Student: This site mixes greasy side chains with polar groups and exposed backbone. How can a binder cover the first without leaving the second short of hydrogen bonds?

The target is a fungal (sordariomyceta) CENP-V/GFA domain-containing protein: MVATDPKTPGPFIPLASLAQDGWSNDDEATATCLCGTVQFAFSTQEKHILNRFVCHCADCRKLSSSMFCSAFSVPEEAVRFLRGKENVKVFQHHQTTASGKAMSNYFCATCGNLMYRTSAMQEGFYIIRLGVVDDFRLAETKLRPNMEVYIGTKVDWVPQLENMAQIGDVMALAKE

The starting design is a 66-residue minibinder: GIKKFAKDLAKELKGKTAKEAVKIVNKAIDKVEKKYKGDKKKIKKMFQLISIAVFAVQHDAMEILQ

Computed backbone of the complex, before any changes:
Amino acid sequence: MVATDPKTPGPFIPLASLAQDGWSNDDEATATCLCGTVQFAFSTQEKHILNRFVCHCADCRKLSSSMFCSAFSVPEEAVRFLRGKENVKVFQHHQTTASGKAMSNYFCATCGNLMYRTSAMQEGFYIIRLGVVDDFRLAETKLRPNMEVYIGTKVDWVPQLENMAQIGDVMALAKE
Amino acid sequence: GIKKFAKDLAKELKGKTAKEAVKIVNKAIDKVEKKYKGDKKKIKKMFQLISIAVFAVQHDAMEILQ
Repeated sequence: MVATDPKTPGPFIPLASLAQDGWSNDDEATATCLCGTVQFAFSTQEKHILNRFVCHCADCRKLSSSMFCSAFSVPEEAVRFLRGKENVKVFQHHQTTASGKAMSNYFCATCGNLMYRTSAMQEGFYIIRLGVVDDFRLAETKLRPNMEVYIGTKVDWVPQLENMAQIGDVMALAKE
Repeated sequence: GIKKFAKDLAKELKGKTAKEAVKIVNKAIDKVEKKYKGDKKKIKKMFQLISIAVFAVQHDAMEILQ
């Protein structure tokens, strides 16, 4: 019951390399790495999705090998690995945090797909990369970002995103 | 005002467990919905501020709240 056309009702899960066995329902959805080895389910209930954002900072550009990242966070109790947790590799760094506490980046050891981060500043949350969510419809609905951060390092050919708070390196909270 | 709301929420979230933080955030959401009932634009703006406060704590980025 996997839609292959964005206009067909129901979940939209296009094939990405070897990954097409994901699913979503009213309460949960899956994230699967590019090679299919690592898969976890997470809650899509509104009460569990604590933030949803786009980040233009230098770390996110390098981590994503792209001009920005998109992510959302859920508590670890709302995440369950379905397979391949033992195949997750971590890269931890301290240099860019003011507290000196670590941000940890979790990759599939086989295909290198960055899937989630954790923060020593606020333990117990998975900061999930939106791009690994199997049902593409969720990025435009339940998981749609509502803020952009570090817009001072946004490249000028990426337009300001609609309906999002705009946060720069020099503070500029959404006005009004 | 609006900056104070996000700053106060971020201060409340610092050092909290995941379970406590989920409760704090959802309580804030409920208060916003009740206080601004019928004003969808204001509710949306306040939800954005809640997300910003969470981001600031998670990423050690409190300067974005100044």

Tutor: All structures and effects here are predicted, and none rests on binding measurements. The binder's second helix lies against target Leu50, Pro75 and Phe125, while its third crosses strands bearing Asn51, Phe53 and Met147. Each mutant alters the incumbent, the best binder so far.

Student: What does p.Ile52Leu do in the third helix?

Tutor: It is predicted to stabilize the complex and becomes the incumbent. Leucine keeps isoleucine's contacts with target Met147 and Ile167 and adds Met171. Branching farther from the backbone may suit this hydrophobic patch.

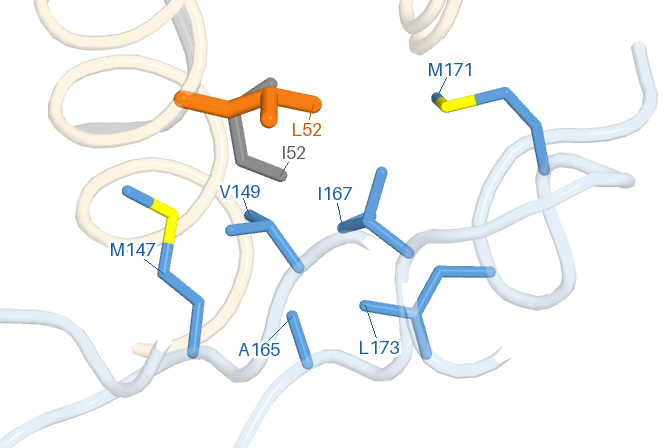
Position 52 carries p.Ile52Leu near target Met147, Ile167 and Met171, with the old side chain gray, the new orange and target residues blue. These views use one predicted model apiece and draw its polar contacts as dashes; the text goes by what most predictions agree on, which may be fewer bonds.

Student: And p.Lys16Arg, p.Ala61Lys and p.Ile64Val together, all in loops?

Tutor: That mutant is inferior by the score. Position 16 has no lasting contact either way. Lys61 gains a hydrogen bond to target Thr96's backbone, but Val64 loses Tyr150 and only grazes Ile167. Thinner packing may contribute, though no mutation is isolated.

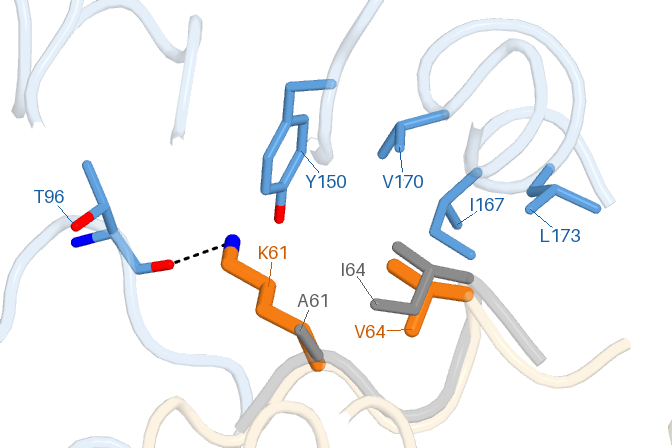
Mutations p.Ile64Val and p.Ala61Lys appear with target Thr96, Tyr150 and Ile167.

Student: What about p.Leu13Ile in the first helix?

Tutor: The score is essentially unchanged. Both isomers merely brush target Gln122, so their shape probably matters little.

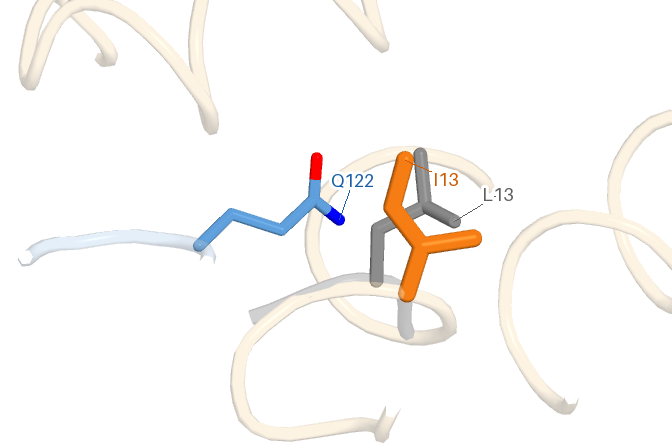
Target Gln122 is drawn beside p.Leu13Ile.

Student: How does p.Phe55Leu fare in the third helix?

Tutor: It brings a large predicted loss. The ring lies against target Phe53, Met147, Val149 and Tyr150, whereas leucine retains only Phe53 and Val149. Binder Ser51 also loses its hydrogen bond to target Asn146. Leucine seems too small to span this surface.

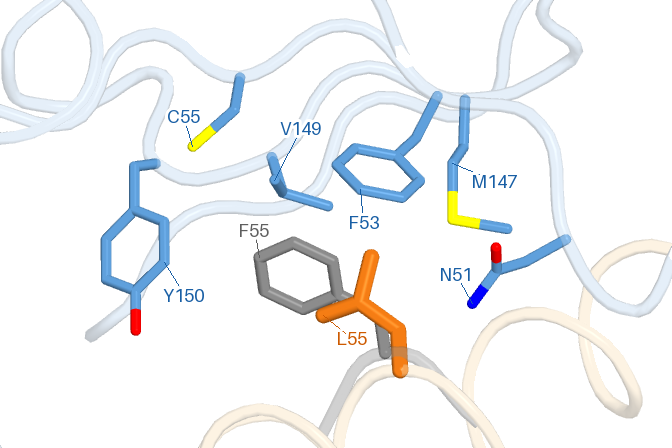
Here p.Phe55Leu sits among target Phe53, Met147, Val149 and Tyr150.

Student: And p.Phe55Ile?

Tutor: This is predicted to destabilize the complex greatly. No reliable binding arrangement emerges, so its contacts cannot be read. Both replacements suggest that hydrophobicity is insufficient without the ring's broad, flat face.

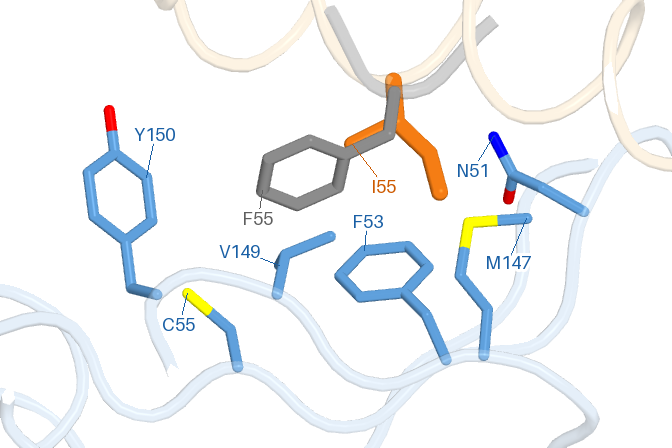
Target Phe53, Met147, Val149 and Tyr150 are shown with p.Phe55Ile.

Student: What of p.Ile2Val, near the amino terminus?

Tutor: It is about level with the incumbent. Valine gives up isoleucine's contact with target Ala174, which apparently contributes little.

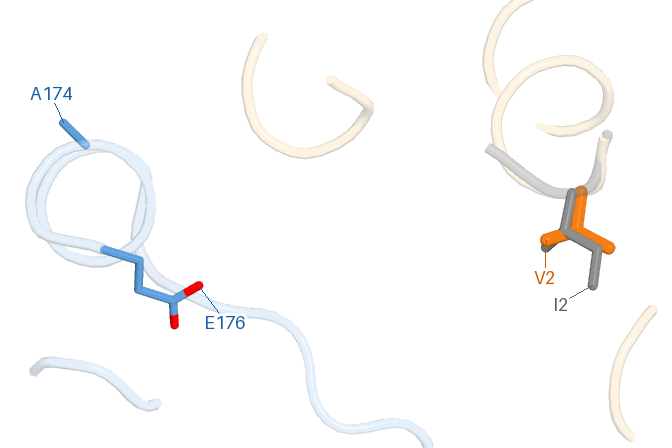
Mutation p.Ile2Val is drawn with target Ala174 and Glu176.

Student: What happens with p.Ile29Arg in the second helix?

Tutor: It gives a predicted gain and is carried forward. Isoleucine has no steady partner, but arginine forms a salt bridge with target Glu46 and hydrogen bonds to the backbone of Glu46 and Ile49. Its long, positive side chain plausibly suits these oxygen atoms.

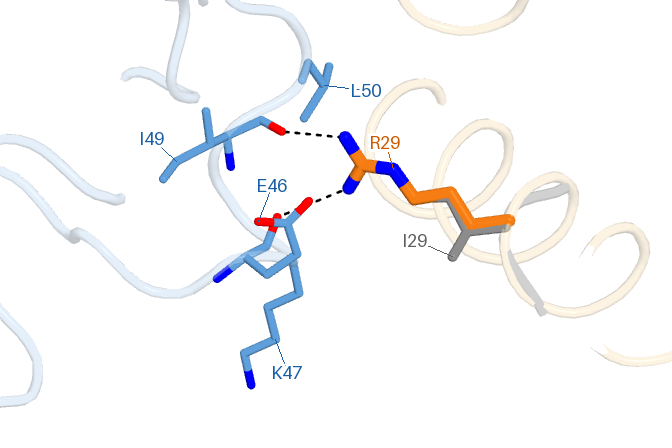
Target Glu46, Lys47, Ile49 and Leu50 accompany p.Ile29Arg.

Student: And p.His59Asn in the third helix?

Tutor: The prediction is neutral. Histidine rests on target Phe53, while asparagine only skims it and its neighbors. Binder Gln58 loses its bond to target Asn51, but new backbone bonds elsewhere may compensate.

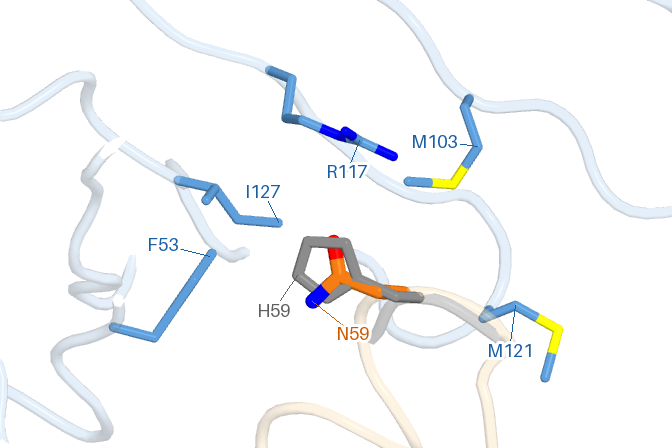
This view shows p.His59Asn with target Phe53, Met103, Arg117 and Ile127.

Student: Does p.Val22Thr matter in the second helix?

Tutor: Hardly, by the score. Valine nestles against target Leu50, Pro75 and Phe125, which the similarly shaped but more polar threonine touches lightly. Snug contact here seems dispensable.

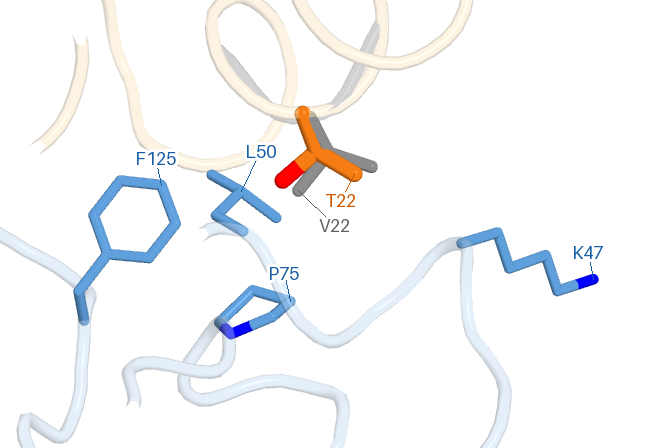
Target Leu50, Pro75 and Phe125 are shown around p.Val22Thr.

Student: What about p.Leu13Thr?

Tutor: No real change is predicted. A backbone hydrogen bond to target Gln122 replaces leucine's glancing contact. Binder Arg29 trades its salt bridge for a bond to target Leu50's backbone, so the changes may cancel.

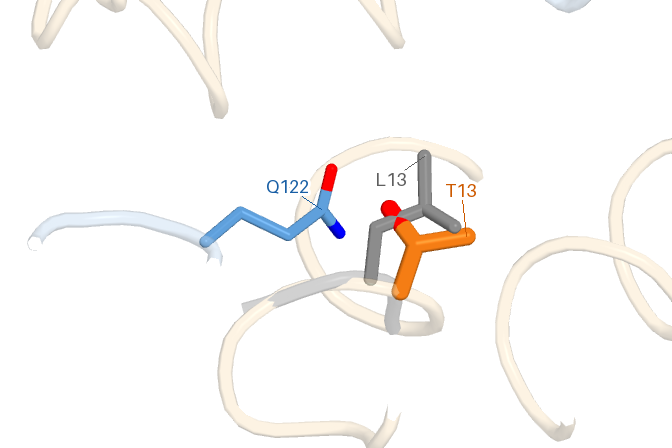
Mutation p.Leu13Thr appears beside target Gln122.

Student: How do p.Lys4Gln, p.Val54Thr and p.Ile64Leu do together?

Tutor: This mutant is superior by the score and takes over as incumbent. Position 4 stays clear of the target. In the third helix, Thr54 keeps valine's contact with target Leu50 and hydrogen-bonds to Asn51, which valine's side chain cannot do. Loop residue Leu64 adds target Val149 to Tyr150 and Ile167. Either could help, but the credit cannot be divided.

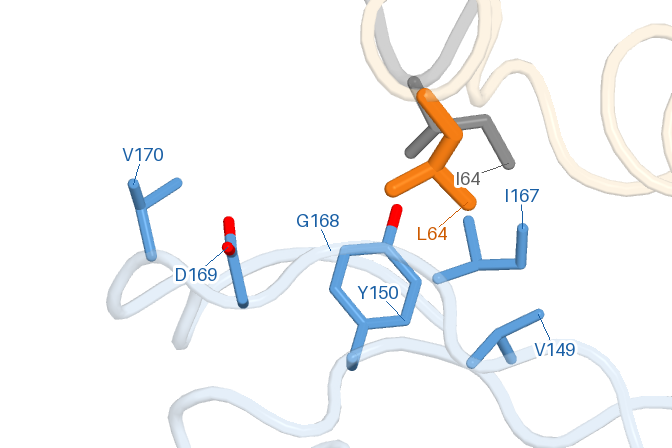
Mutation p.Ile64Leu is shown with target Val149, Tyr150 and Ile167.

Student: And p.Val22Phe?

Tutor: It is predicted to destabilize the complex. The ring extends valine's contacts with target Pro75 and Phe125 to the stretch from Lys47 to Leu50. However, binder Arg29 loses its salt bridge and Gln58 its bond to target Gln122. Bulk may shift the binder, which would explain why threonine is tolerated.

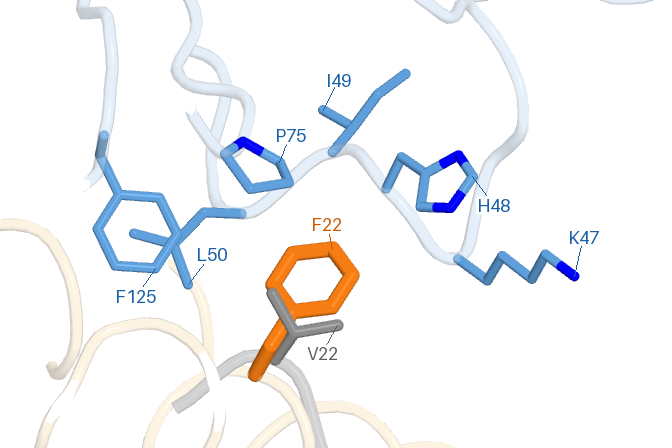
Target Lys47 through Leu50, Pro75 and Phe125 surround p.Val22Phe.

Student: What comes of p.Arg29Tyr, p.Lys44Arg and p.Glu63Ile?

Tutor: They are far inferior by the score. Tyr29 still bonds to target Ile49's backbone but loses Glu46. Arg44, in the third helix, drops lysine's hydrogen bond to target Asn163, and Ile63, in the loop, abandons Tyr150 and Lys175. Polar links vanish at all three positions, so none can be singled out.

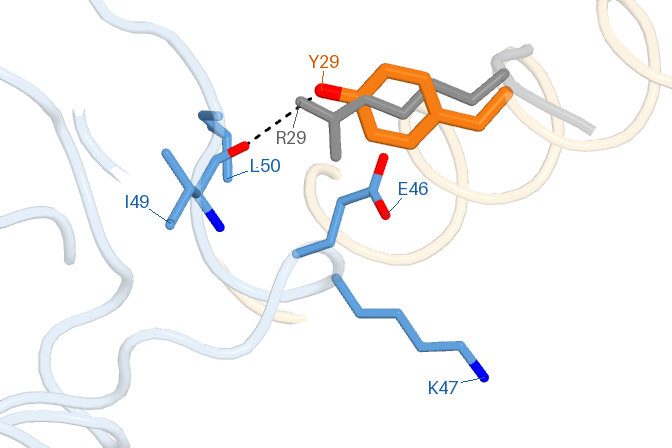
Mutation p.Arg29Tyr is drawn with target Glu46 and Ile49.

Student: And p.Ala18Leu, p.Gln48Met and p.Ala61Pro?

Tutor: The predicted loss is large, and no dependable model of the complex results. In the incumbent, second-helix Ala18 sits against target Gly124 and Phe125, third-helix Gln48 bonds to Asn146's backbone, and Ala61 grazes Tyr150. Crowding, a lost bond or a stiffened loop could each be responsible.

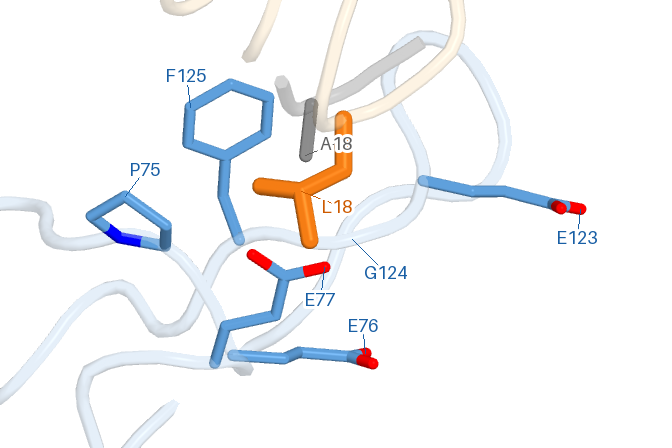
Target Pro75, Gly124 and Phe125 appear with p.Ala18Leu.

Student: What about p.Lys44Tyr, p.Ser51Trp and p.Gln58Met, all in the third helix?

Tutor: Together they are predicted to destabilize the complex severely. Tyr44 still bonds to target Asn163, through its backbone, but Trp51 replaces serine's bond to Asn146 with packing. Gln58 bonds to target Asn51, Ser73, Gln122 and the Ser119 backbone, whereas Met58 just leans on Leu50 and Phe125. Losing that network is a plausible, though unisolated, cause.

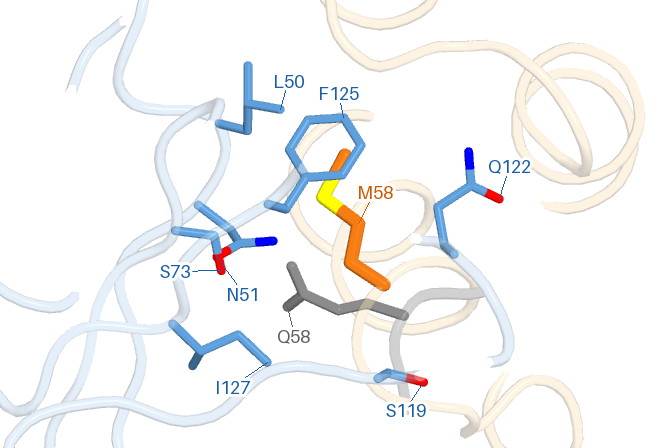
Mutation p.Gln58Met is shown with target Asn51, Ser73, Ser119 and Gln122.

Student: And p.Ser51Glu alone?

Tutor: It roughly ties with the incumbent. Glutamate keeps the bond to target Asn146 and gains a salt bridge with Arg52, but approaches the like-charged Glu46. Binder Arg29 also loses its own salt bridge, so the electrostatic changes may offset each other.

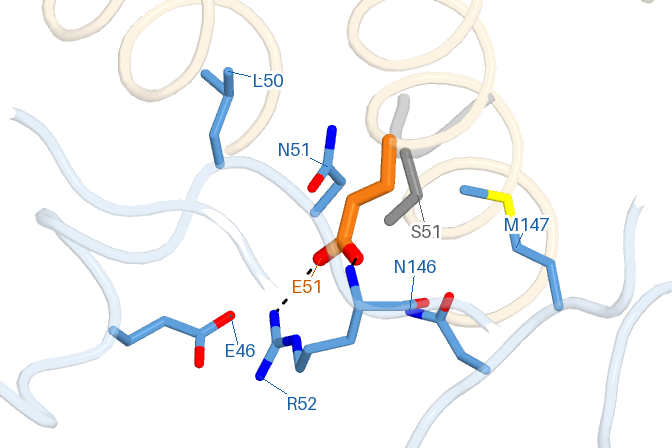
Target Glu46, Arg52 and Asn146 are drawn around p.Ser51Glu.

Student: How about p.Ala21Met, p.Val57Ala and p.Glu63Asp?

Tutor: The combination is a predicted loss. Second-helix Met21 adds target Gln122 to alanine's Phe125 contact, and third-helix position 57 remains marginal. The shorter Asp63 loses target Lys175 and the bond to Tyr150, while binder Gln58 loses its bond to Gln122. Those polar losses may outweigh the added packing.

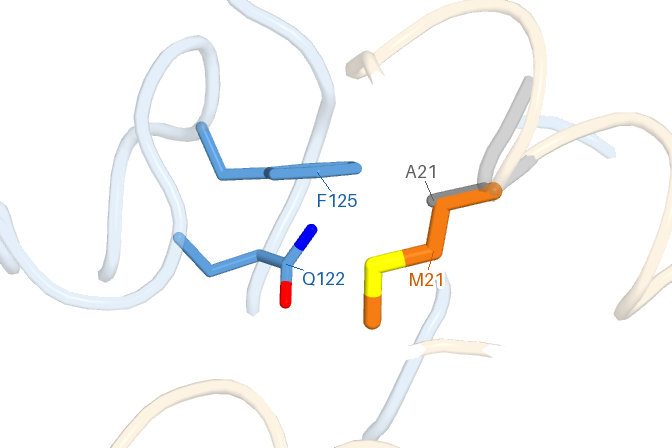
Mutation p.Ala21Met appears with target Gln122 and Phe125.

Student: Which design is best overall?

Tutor: The one carrying p.Lys4Gln, p.Ile29Arg, p.Ile52Leu, p.Val54Thr and p.Ile64Leu. It is far superior to the start by the score, with a confidently predicted interface.

Its sequence is: GIKQFAKDLAKELKGKTAKEAVKIVNKARDKVEKKYKGDKKKIKKMFQLISLATFAVQHDAMELLQ

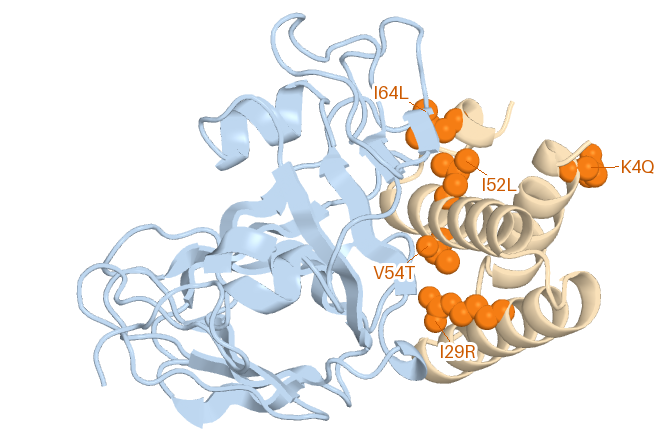
The whole final complex shows the target in pale blue, the binder in pale orange and side chains differing from the start as orange spheres.

Student: So what does this target want?

Tutor: The predictions favor a hydrophobic center with well-matched polar partners around it. Binder Phe55 supplies a ring across target Phe53, Met147, Val149 and Tyr150, Leu52 covers Met147 and Ile167, and Arg29 reaches Glu46 and nearby backbone. From combined mutations, and so less certainly, they favor leucine at binder position 64 and hydrogen-bonding side chains at 54, 58 and 63. Binder positions 2, 13 and 59 tolerate the substitutions tried. They disfavor leucine or isoleucine at 55, a bulky ring at 22, and combinations that trade polar links for hydrophobic bulk.